# Acylphosphatase binder: which antibody swaps help at the arginine-rich face

The target is an acylphosphatase from Micrococcaceae, a small enzyme of a family that hydrolyses acylphosphates. The binder is an antibody Fv, one heavy-chain and one light-chain variable domain. Residues are numbered sequentially along each chain as shown.

Target: MSAEHHTHDTGGQQTDAAVTAAEAMAHGMVQGVGFRYRTRERAEALGVEGSAVNLPDGSVCVTVQGSADAVAALIDWLRSPRTPGRVERLDVRQIEVRGDRGGFEVG

Starting design, heavy chain then light chain: VH: QVQLQQPGAELVKPGASVKMSCKASGYIFIFSYMTWVKQRPGQGLEWIGDIDPSSGYTNYNEKFKSKATLTVDTSSSTAYMQLRSLTSEDSAVYYCARDSFGYYSDAYALAYWGQGTSVTVSS VL: DIVLTQSPVSLAVSLGQRATISCRASESIDDIDYDYLYWYQQKPGQAPKLLIYRTSNLASGIPARFSGSGSRTDFTLTIHPVEADDVATYYCQQIEGAITTFGGGTKLEIK

Backbone model:
Amino acid sequence: MSAEHHTHDTGGQQTDAAVTAAEAMAHGMVQGVGFRYRTRERAEALGVEGSAVNLPDGSVCVTVQGSADAVAALIDWLRSPRTPGRVERLDVRQIEVRGDRGGFEVG
Amino acid sequence: QVQLQQPGAELVKPGASVKMSCKASGYIFIFSYMTWVKQRPGQGLEWIGDIDPSSGYTNYNEKFKSKATLTVDTSSSTAYMQLRSLTSEDSAVYYCARDSFGYYSDAYALAYWGQGTSVTVSS
Amino acid sequence: DIVLTQSPVSLAVSLGQRATISCRASESIDDIDYDYLYWYQQKPGQAPKLLIYRTSNLASGIPARFSGSGSRTDFTLTIHPVEADDVATYYCQQIEGAITTFGGGTKLEIK
């Protein structure tokens, strides 16, 4: 059977690619190790927009928006042992899609 | 179904370079890292490095950093490894391998392997 | 880099008995929910084949007589009962901080 089994009609405005957005809060050795910059590189290559922002508690707040497959691929990478440093916990939640994102920012 | 096609053999001269391919099919090429592994006759597996095809970003085993160069051509879904300044120590089988495919996958295992390219360095 | 030391280097086991292969890491393998420790089987002339992922999860198509366990620095692959088809070399592998290492291998033979 193909990869797609069901699609849900959200009832709202839809694009040609099913667009989703998520927030991934990364905890661990994630600041000062190149994590935000590698996240941007991968996000840009996958066509994912959003941000990676250092927080005062040492975590990085990553927001991602794009096609379901691209967002999933980026989140998989954030969870993986392939990131710089060491992600000890990744808290992921779905967030609302925003029309005003335009690329991937680091802060 | 995932397939990684590698040429079977390369016979090369000492001091030369060789560039070998790993042609991928059956998945979205830029979504998974490609890993390269060396195995000398009768010896164990050595990690050479890997490459993120989405960006070209590479990680190398320090032992191989001056020996190997990893690249990709995303338009042909092909990964390459170039070995330079060949010596008899470079005679080995070289495998490409990639991760489990799928989003939200947390396996990160080398589940798919090419059959290897046997490099023989001889005068 | 994390060094993986396998023991024994080789072992001979009677058909139907238990084979136990150890993989010890030079540093604790810590991560989110898992120790990223893997086991591969390799028969002569073939590419490695994934057996166990993330310490204890059986890869697709692998018989249940293979099992993995362990945590932090000490990991074990168990084969019970051993069958003739299990003659091979077994490797552990880990990845942390984008660096991959393999154990030195353990050769299993039938007695």

The binder sits across two target helices and the loop and strand beside them. One helix offers Arg38, Glu41, Arg42 and Leu46; the other offers Asp69, Ala73, Asp76 and Trp77. Next to them lie Arg79, Ser80, Pro81, Arg82, Arg86, Glu88 and Arg89. The site is rich in positive charge, with a few greasy patches and some acidic residues.

In the starting design, heavy-chain Asp52 forms salt bridges with target Arg38 and Arg42, and heavy-chain Asp99 forms one with Arg82. Heavy-chain Tyr33 and Tyr108 and light-chain Tyr36 and Ile95 pack around Trp77, Pro81 and Arg82.

Both the structures and the binding outcomes are computed, not measured, and may be wrong. Each trial is compared with the baseline, the best design so far, which at first is the starting design.

## 1. Light-chain Ile29Leu

This swap is in the first light-chain loop (CDR-L1). Ile29 has no steady contact with the target.

If Ile29Leu is applied to the binder, binding is predicted to stay flat, and the baseline is kept. Leu29 makes no steady target contact either. Exchanging one greasy side chain for another of the same size, away from the target, probably changes little.

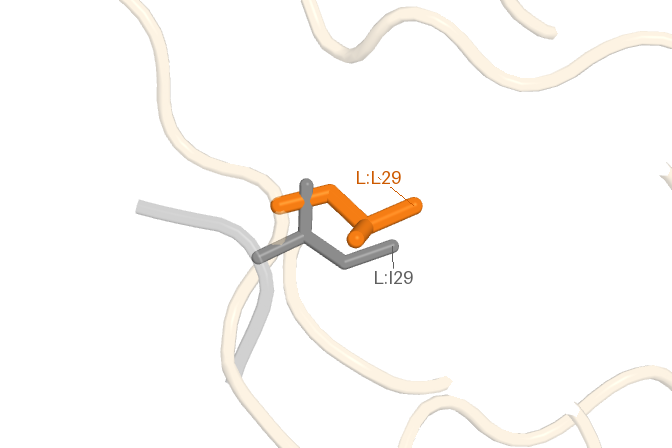
Light-chain Ile29Leu, with the old side chain in gray and the new one in orange; no target residue (these would be blue) is close enough to be drawn. Dashes in these pictures mark polar contacts in a single prediction; the text counts only contacts that most of the models share.

## 2. Heavy-chain Tyr103Ile

Tyr103 is in the third heavy-chain loop (CDR-H3), where it packs against target Asp69.

Assuming the binder acquires Tyr103Ile, the complex with the target is predicted to be as stable as before, so the baseline stays. The pose shifts. Ile103 packs against Ala72 and Asp76, and its backbone hydrogen-bonds to Asp76. Elsewhere, heavy-chain Phe101 packs on Ala73, heavy-chain Tyr112 on Asp9, and light-chain Asp33 forms a salt bridge with Arg79. These gains bring no predicted benefit, perhaps because they only make up for the lost aromatic ring.

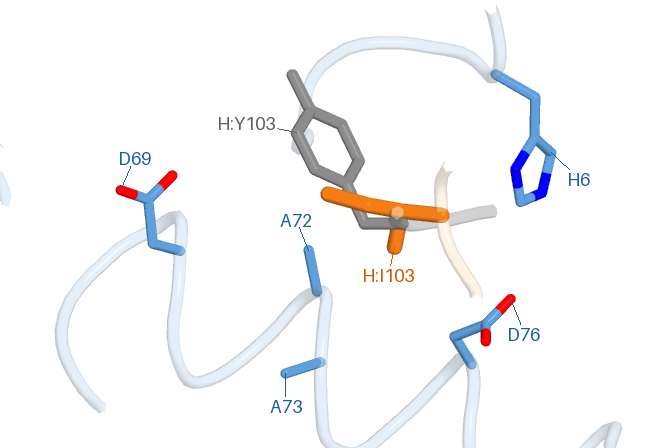
Heavy-chain Tyr103Ile near target His6, Asp69, Ala72, Ala73 and Asp76.

## 3. Heavy-chain Tyr104Val

Tyr104, the next residue in CDR-H3, packs against target Ala72.

Tyr104Val, applied to this binder, is predicted to yield a binder equivalent to the baseline, which is not replaced. Val104 only grazes Asp76, while heavy-chain Tyr108 now also packs on Arg82. The large ring at 104 appears dispensable here, probably because its one contact is with a small alanine.

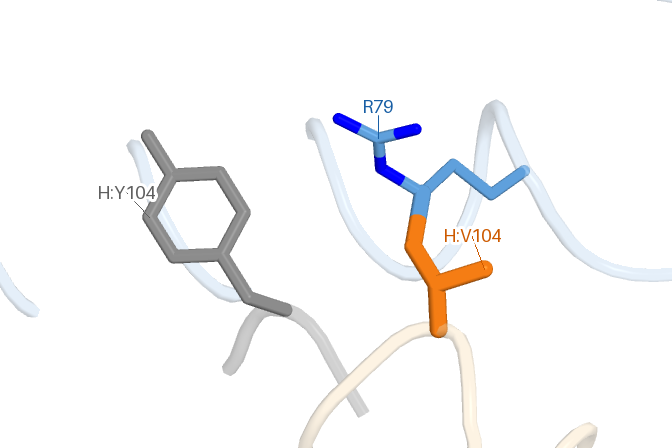
Heavy-chain Tyr104Val near target Arg79, with the old binder laid onto the new pose.

## 4. Heavy-chain Asp52Arg, Tyr57Ser and Tyr104Asp

Three swaps come together. In the second heavy-chain loop (CDR-H2), Asp52 forms salt bridges with target Arg38 and Arg42, and Tyr57 packs on Arg38. In CDR-H3, Tyr104 packs on Ala72.

The combined change seems to hurt, by prediction, and it is not carried forward. The model gives no reliable placement for this variant, so its new contacts cannot be read. Arg52 would put a positive charge where a negative one faced two arginines, a likely source of repulsion, but the trial cannot separate the three swaps.

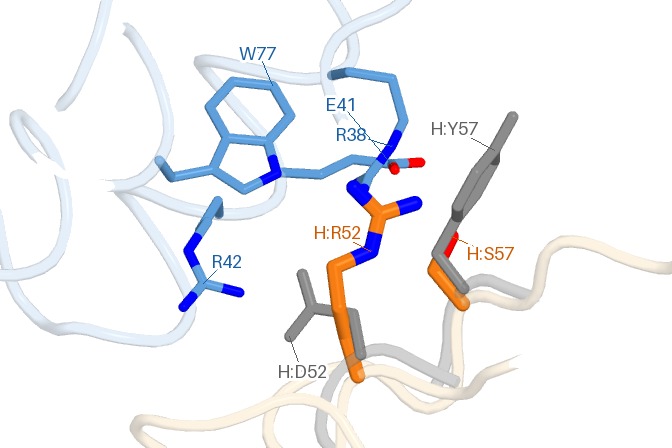
Heavy-chain Asp52Arg and Tyr57Ser near target Arg38, Glu41, Arg42 and Trp77, with the variant laid onto the earlier design's pose.

## 5. Heavy-chain Tyr108Arg

Tyr108, in CDR-H3, packs on target Ser80 and Pro81, and its side chain hydrogen-bonds to the backbone of Asp76.

Tyr108Arg, compared with the baseline, is predicted to reduce affinity for the target, and Tyr108 stays. Again the variant has no dependable pose. As a single swap, it does point to position 108 itself. A likely reason is that a charged, flexible side chain replaces an aromatic one close to Arg79 and Arg82.

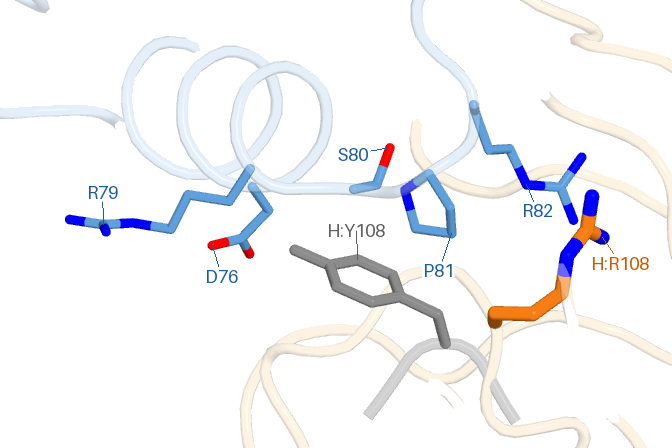
Heavy-chain Tyr108Arg near target Asp76, Arg79, Ser80, Pro81 and Arg82.

## 6. Heavy-chain Tyr33Phe

Tyr33 is in the first heavy-chain loop (CDR-H1). It hydrogen-bonds to target Arg38 and Trp77 and packs on Trp77 and Arg82. The swap removes only its hydroxyl group.

If Tyr33Phe is applied, binding is predicted to stay flat, and the baseline keeps Tyr33. The pose shifts, and Phe33 packs on Arg82 without the hydrogen bonds. The aromatic ring probably matters more here than the hydroxyl.

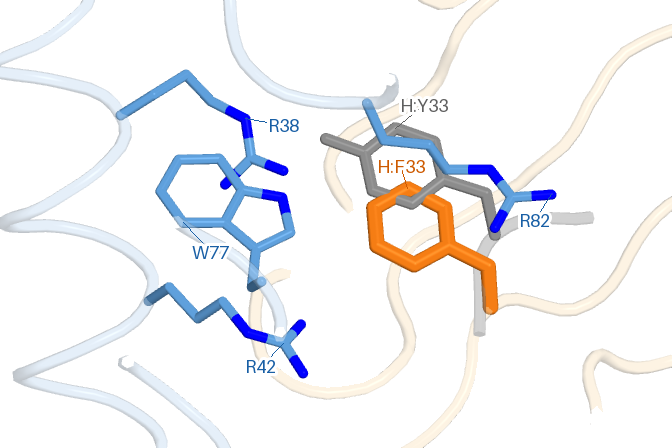
Heavy-chain Tyr33Phe near target Arg38, Arg42, Trp77 and Arg82.

## 7. Light-chain Ile32Gln

Ile32, in CDR-L1, packs on target Arg79, Val87, Glu88 and Arg89, a mostly charged neighborhood.

Assuming the binder acquires Ile32Gln, the complex is predicted to be more stable. This design becomes the new baseline, carrying light-chain Gln32. The pose shifts, and Gln32 packs on Glu88 alone. Light-chain Tyr36 gains a side-chain hydrogen bond to the backbone of Arg79, while heavy-chain Tyr108 loses its bond to the backbone of Asp76. Position 32 itself touches less than before, so the gain may come from a polar side chain being better suited to charged surroundings.

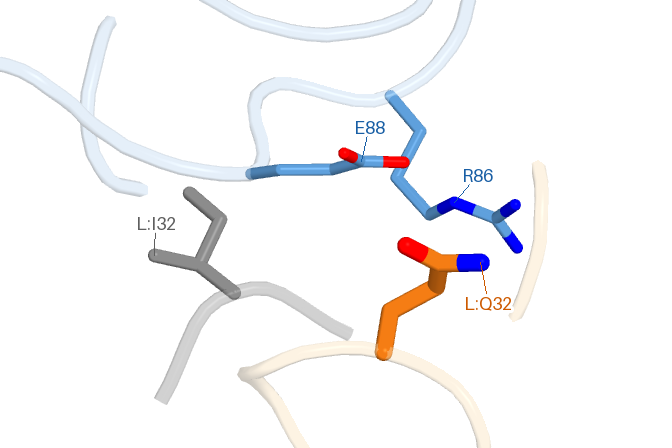
Light-chain Ile32Gln near target Arg86 and Glu88, with the old binder laid onto the new pose.

## 8. Heavy-chain Phe31Tyr

Phe31, in CDR-H1, packs on target Leu46, Asp69 and Ala73 in the current baseline, and its backbone hydrogen-bonds to Arg42. The swap adds a hydroxyl group to the ring.

Phe31Tyr, applied to this binder, is predicted to yield a tighter binder, and it joins the baseline. Tyr31 keeps the backbone bond to Arg42 and the packing on Leu46 and Ala73. New packing appears elsewhere in the heavy chain: Val2 on Gly11, Tyr103 on Gly12 and Tyr104 on Ala72. Tyrosine may suit this spot because it is greasy enough for Leu46 yet tolerates the polar surroundings.

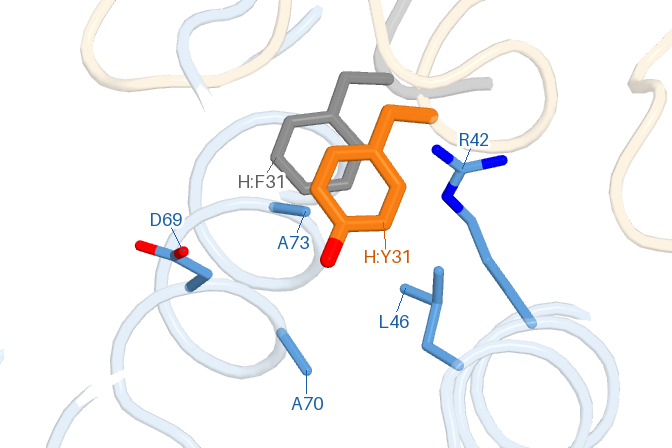
Heavy-chain Phe31Tyr near target Arg42, Leu46, Asp69, Ala70 and Ala73.

## 9. Heavy-chain Tyr31Ile and Phe101Tyr, light-chain Asp33Asn

Tyr31 has the contacts just described, to target Arg42, Leu46 and Ala73. Heavy-chain Phe101, in CDR-H3, packs on Trp77, Ser80 and Arg82. Light-chain Asp33, in CDR-L1, has no steady target contact.

The triple change seems to hurt badly, by prediction, and the baseline is unchanged. No trustworthy pose is available to show new contacts. Ile31 lacks an aromatic ring and Asn33 lacks a negative charge; either could matter, as could Tyr101, and the trial does not say which does.

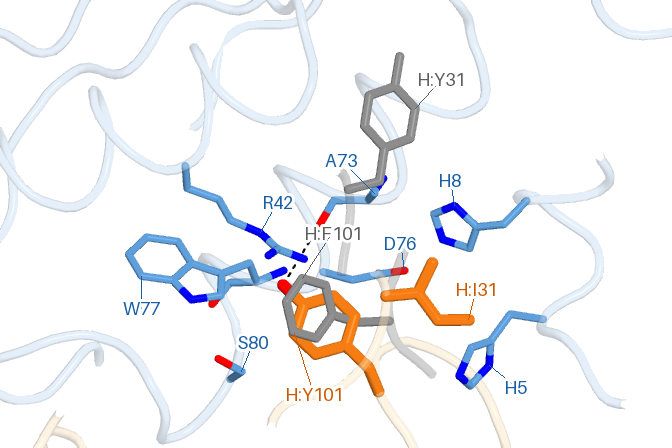
Heavy-chain Phe101Tyr and Tyr31Ile near target His5, His8, Arg42, Ala73, Asp76, Trp77 and Ser80.

## 10. Heavy-chain Tyr33Arg, light-chain Tyr36Leu and Glu96Ser

Heavy-chain Tyr33 hydrogen-bonds to target Arg38 and Trp77 and packs on Trp77 and Arg82. Light-chain Tyr36 packs on Pro81, and its side chain hydrogen-bonds to the backbone of Arg79. Light-chain Glu96, in the third light-chain loop (CDR-L3), forms a salt bridge with Arg86.

This combination, compared with the baseline, is predicted to reduce affinity sharply, and none of it is kept. The modelled pose is too uncertain to read. Arg33 would add positive charge near Arg38 and Arg82, and Ser96 would give up the charge that pairs with Arg86. Both are plausible costs, but they cannot be told apart.

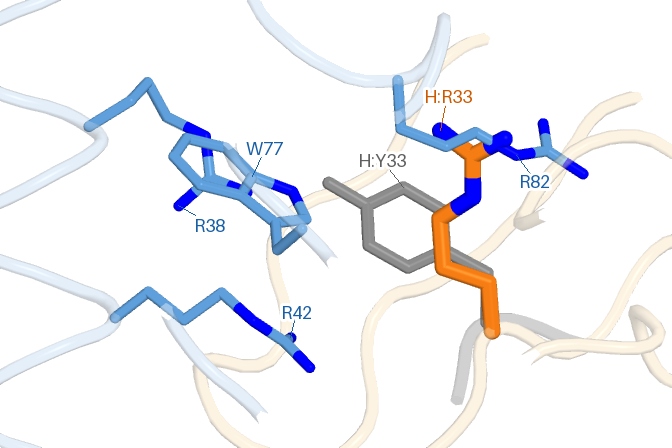
Heavy-chain Tyr33Arg near target Arg38, Arg42, Trp77 and Arg82, with the variant laid onto the earlier design's pose.

## 11. Heavy-chain Ser55Ile

Ser55, in CDR-H2, is a small polar residue that packs on target Glu41.

If Ser55Ile is applied, binding is predicted to go up, and Ile55 enters the baseline. Ile55 still packs on Glu41. Around it, heavy-chain Tyr57 gains a hydrogen bond to Arg38, and Tyr108 regains its side-chain bond to the backbone of Asp76. In exchange, Val2 leaves Gly11, Tyr33 loses its bond to Arg38, and Asp52 keeps its salt bridge with Arg42 but not with Arg38. The larger greasy side chain probably covers more of the helix surface.

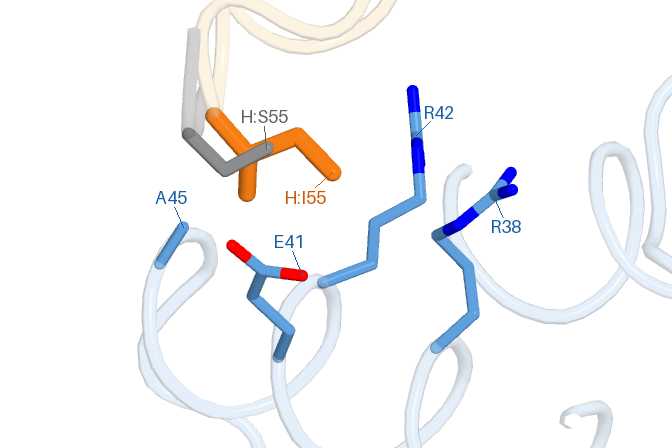
Heavy-chain Ser55Ile near target Arg38, Glu41, Arg42 and Ala45.

## 12. Heavy-chain Ile55Asn

The same position changes again. Ile55 packs on target Glu41, and the swap replaces it with a polar side chain.

Assuming the binder acquires Ile55Asn, the complex is predicted to be less stable, so Ile55 stays. Asn55 makes only marginal contact with Glu41, Arg42 and Ala45, and heavy-chain Tyr57 loses its hydrogen bond to Arg38. With the previous trial, this suggests that position 55 favors greasy bulk over polarity.

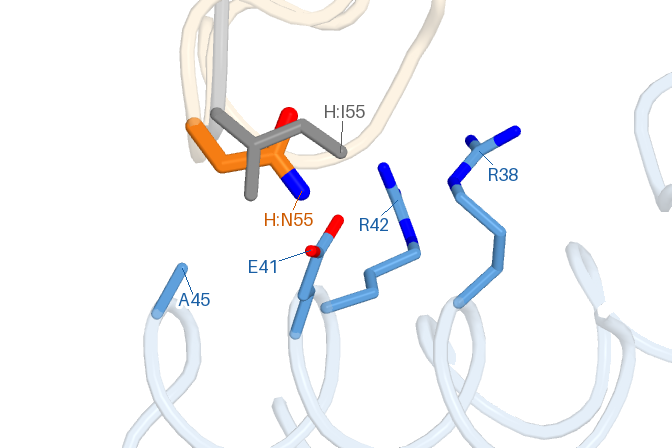
Heavy-chain Ile55Asn near target Arg38, Glu41, Arg42 and Ala45.

## 13. Heavy-chain Ile30Val, Tyr33Gln and Tyr104Thr

Ile30, in CDR-H1, packs on target Leu46. Tyr33 hydrogen-bonds to Trp77 and packs on Trp77 and Arg82. Tyr104 packs on His6.

The three swaps, applied together, are predicted to yield a much looser binder, and the baseline stands. Without a credible pose, the new contacts are unknown. Gln33 removes an aromatic ring beside Trp77, which may be costly, though the other two swaps could contribute.

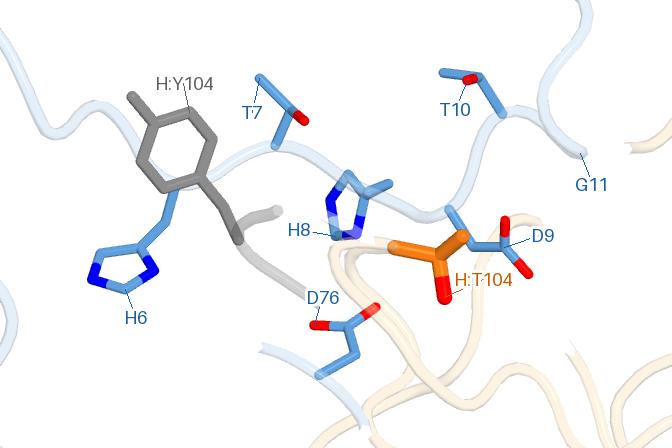
Heavy-chain Tyr104Thr near target His6, Thr7, His8, Asp9, Thr10, Gly11 and Asp76, with the variant laid onto the earlier design's pose.

## 14. Heavy-chain Ser54Gly and Asp99Asn, light-chain Asp33Glu

Heavy-chain Ser54, in CDR-H2, lightly touches target Arg42, Ala45 and Leu46. Heavy-chain Asp99, in CDR-H3, forms a salt bridge with Arg82. Light-chain Asp33 packs on Arg89.

The combined change seems to hurt, by prediction, and it is dropped. Glu33 gains a good deal: a salt bridge with Arg79, a backbone-to-backbone hydrogen bond with Glu88, a side-chain bond to the backbone of Leu90, and packing on Arg89. Heavy-chain Tyr33 also bonds to Arg38, and Phe101 packs on Ala72. Yet Asn99 only brushes Arg82, and Gly54 only Ala45. Losing the charge at 99 may outweigh the gains, but no single swap is isolated.

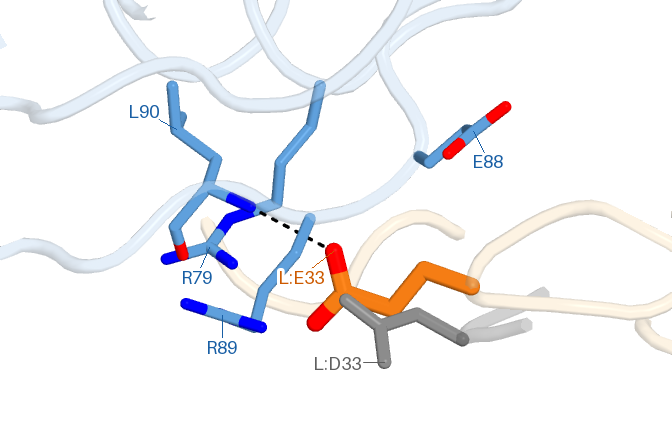
Light-chain Asp33Glu near target Arg79, Glu88, Arg89 and Leu90.

## 15. Heavy-chain Tyr27Phe, Asp52Asn and Ser54Thr

Tyr27, in CDR-H1, grazes target Gly12. Asp52 forms a salt bridge with Arg42, and Ser54 lightly touches Arg42, Ala45 and Leu46.

This set, compared with the baseline, is predicted to reduce affinity severely, and the baseline remains. The model cannot place the variant with any certainty. Asn52 is close in size to aspartate but uncharged, so the lost attraction to Arg42 is a likely factor, though not a proven one among three swaps.

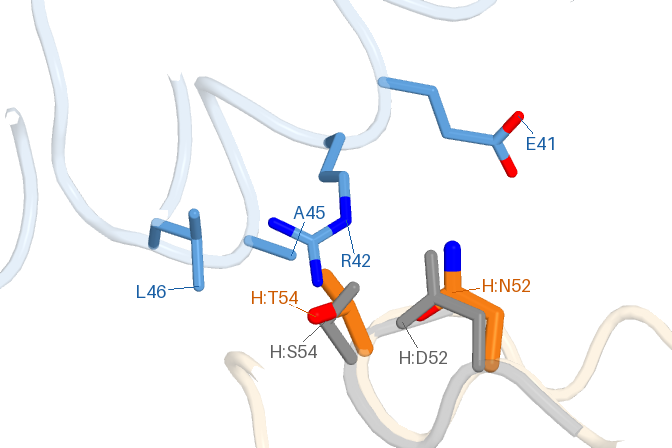
Heavy-chain Ser54Thr and Asp52Asn near target Glu41, Arg42, Ala45 and Leu46, with the variant laid onto the earlier design's pose.

## 16. Heavy-chain Ile28Thr and Gly102Ser, light-chain Tyr36Arg

Ile28, in CDR-H1, has no steady target contact, and Gly102, in CDR-H3, only skims target Asp76. Light-chain Tyr36 packs on Pro81, and its side chain hydrogen-bonds to the backbone of Arg79.

If all three are applied, binding is predicted to go up, and all three enter the baseline. The pose shifts, but the listed contacts hardly change: Arg36 makes the same hydrogen bond and the same packing, Ser102 still skims Asp76, and Thr28 touches nothing steadily. The contacts do not explain the gain, and it cannot be assigned to one swap.

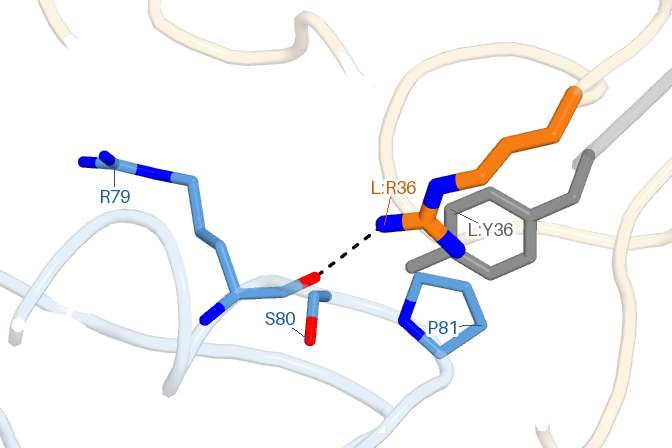
Light-chain Tyr36Arg near target Arg79, Ser80 and Pro81.

## 17. Heavy-chain Tyr103Leu

In the current pose, Tyr103 makes only faint contact with target Asp76.

Assuming the binder acquires Tyr103Leu, the complex is predicted to be as stable as before, and Tyr103 stays. Leu103 has no steady target contact, and light-chain Gln32 stops packing on Glu88. As with isoleucine earlier, a greasy side chain is tolerated, probably because this position carries little of the interface.

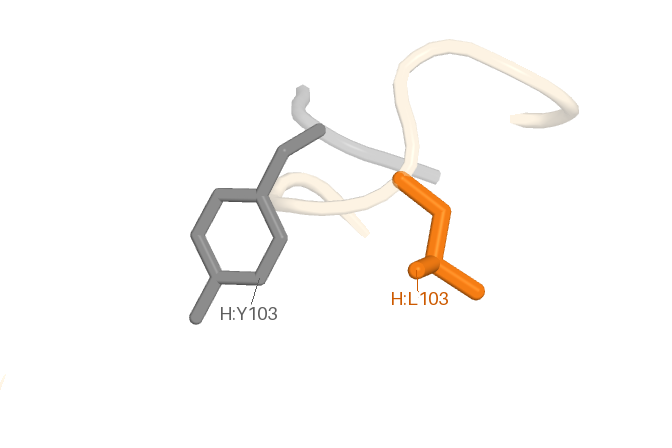
Heavy-chain Tyr103Leu, with no target residue close enough to be drawn.

## The best design

The best design is the baseline after trial 16. It carries heavy-chain Ile28Thr, Phe31Tyr, Ser55Ile and Gly102Ser, and light-chain Ile32Gln and Tyr36Arg. It is predicted to bind far better than the starting design.

Final design, heavy chain then light chain: VH: QVQLQQPGAELVKPGASVKMSCKASGYTFIYSYMTWVKQRPGQGLEWIGDIDPSIGYTNYNEKFKSKATLTVDTSSSTAYMQLRSLTSEDSAVYYCARDSFSYYSDAYALAYWGQGTSVTVSS VL: DIVLTQSPVSLAVSLGQRATISCRASESIDDQDYDRLYWYQQKPGQAPKLLIYRTSNLASGIPARFSGSGSRTDFTLTIHPVEADDVATYYCQQIEGAITTFGGGTKLEIK

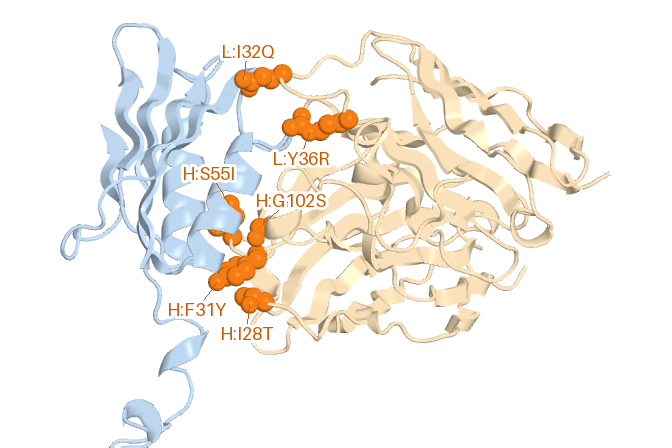
The whole final complex, with the target in pale blue, the binder in pale orange, and the side chains that differ from the start as orange spheres.

## What this target wants from a binder

The predictions favor negative charge facing the target's arginines. In the final model, heavy-chain Asp52 pairs with Arg42, and Asp50 and Asp99 pair with Arg82. Every trial that removes the charge at 52 or 99 is predicted to do worse, though always alongside other swaps.

They also favor aromatic side chains at three heavy-chain positions. Tyr108 sits on Ser80 and Pro81, and arginine alone is predicted to weaken binding there. Position 33, beside Trp77 and Arg82, accepts phenylalanine; arginine and glutamine appear only in losing combinations. At 31, tyrosine is predicted to beat phenylalanine over Leu46 and Ala73.

Position 55, against Glu41, favors a greasy, bulky side chain: isoleucine is predicted to beat both serine and asparagine. On the light chain, position 32 favors polar glutamine over isoleucine near Glu88 and Arg89. Position 36 can hold tyrosine or arginine against Arg79 and Pro81, while leucine appears only in a losing combination.

Heavy-chain 103 looks permissive, since isoleucine and leucine change little. Position 104 accepts valine, but its aspartate and threonine versions are untested alone. The main things to avoid are putting positive charge at heavy-chain 108, losing the acidic residues that face arginines, and judging a swap by its number of new contacts, since several trials gain contacts without any predicted improvement.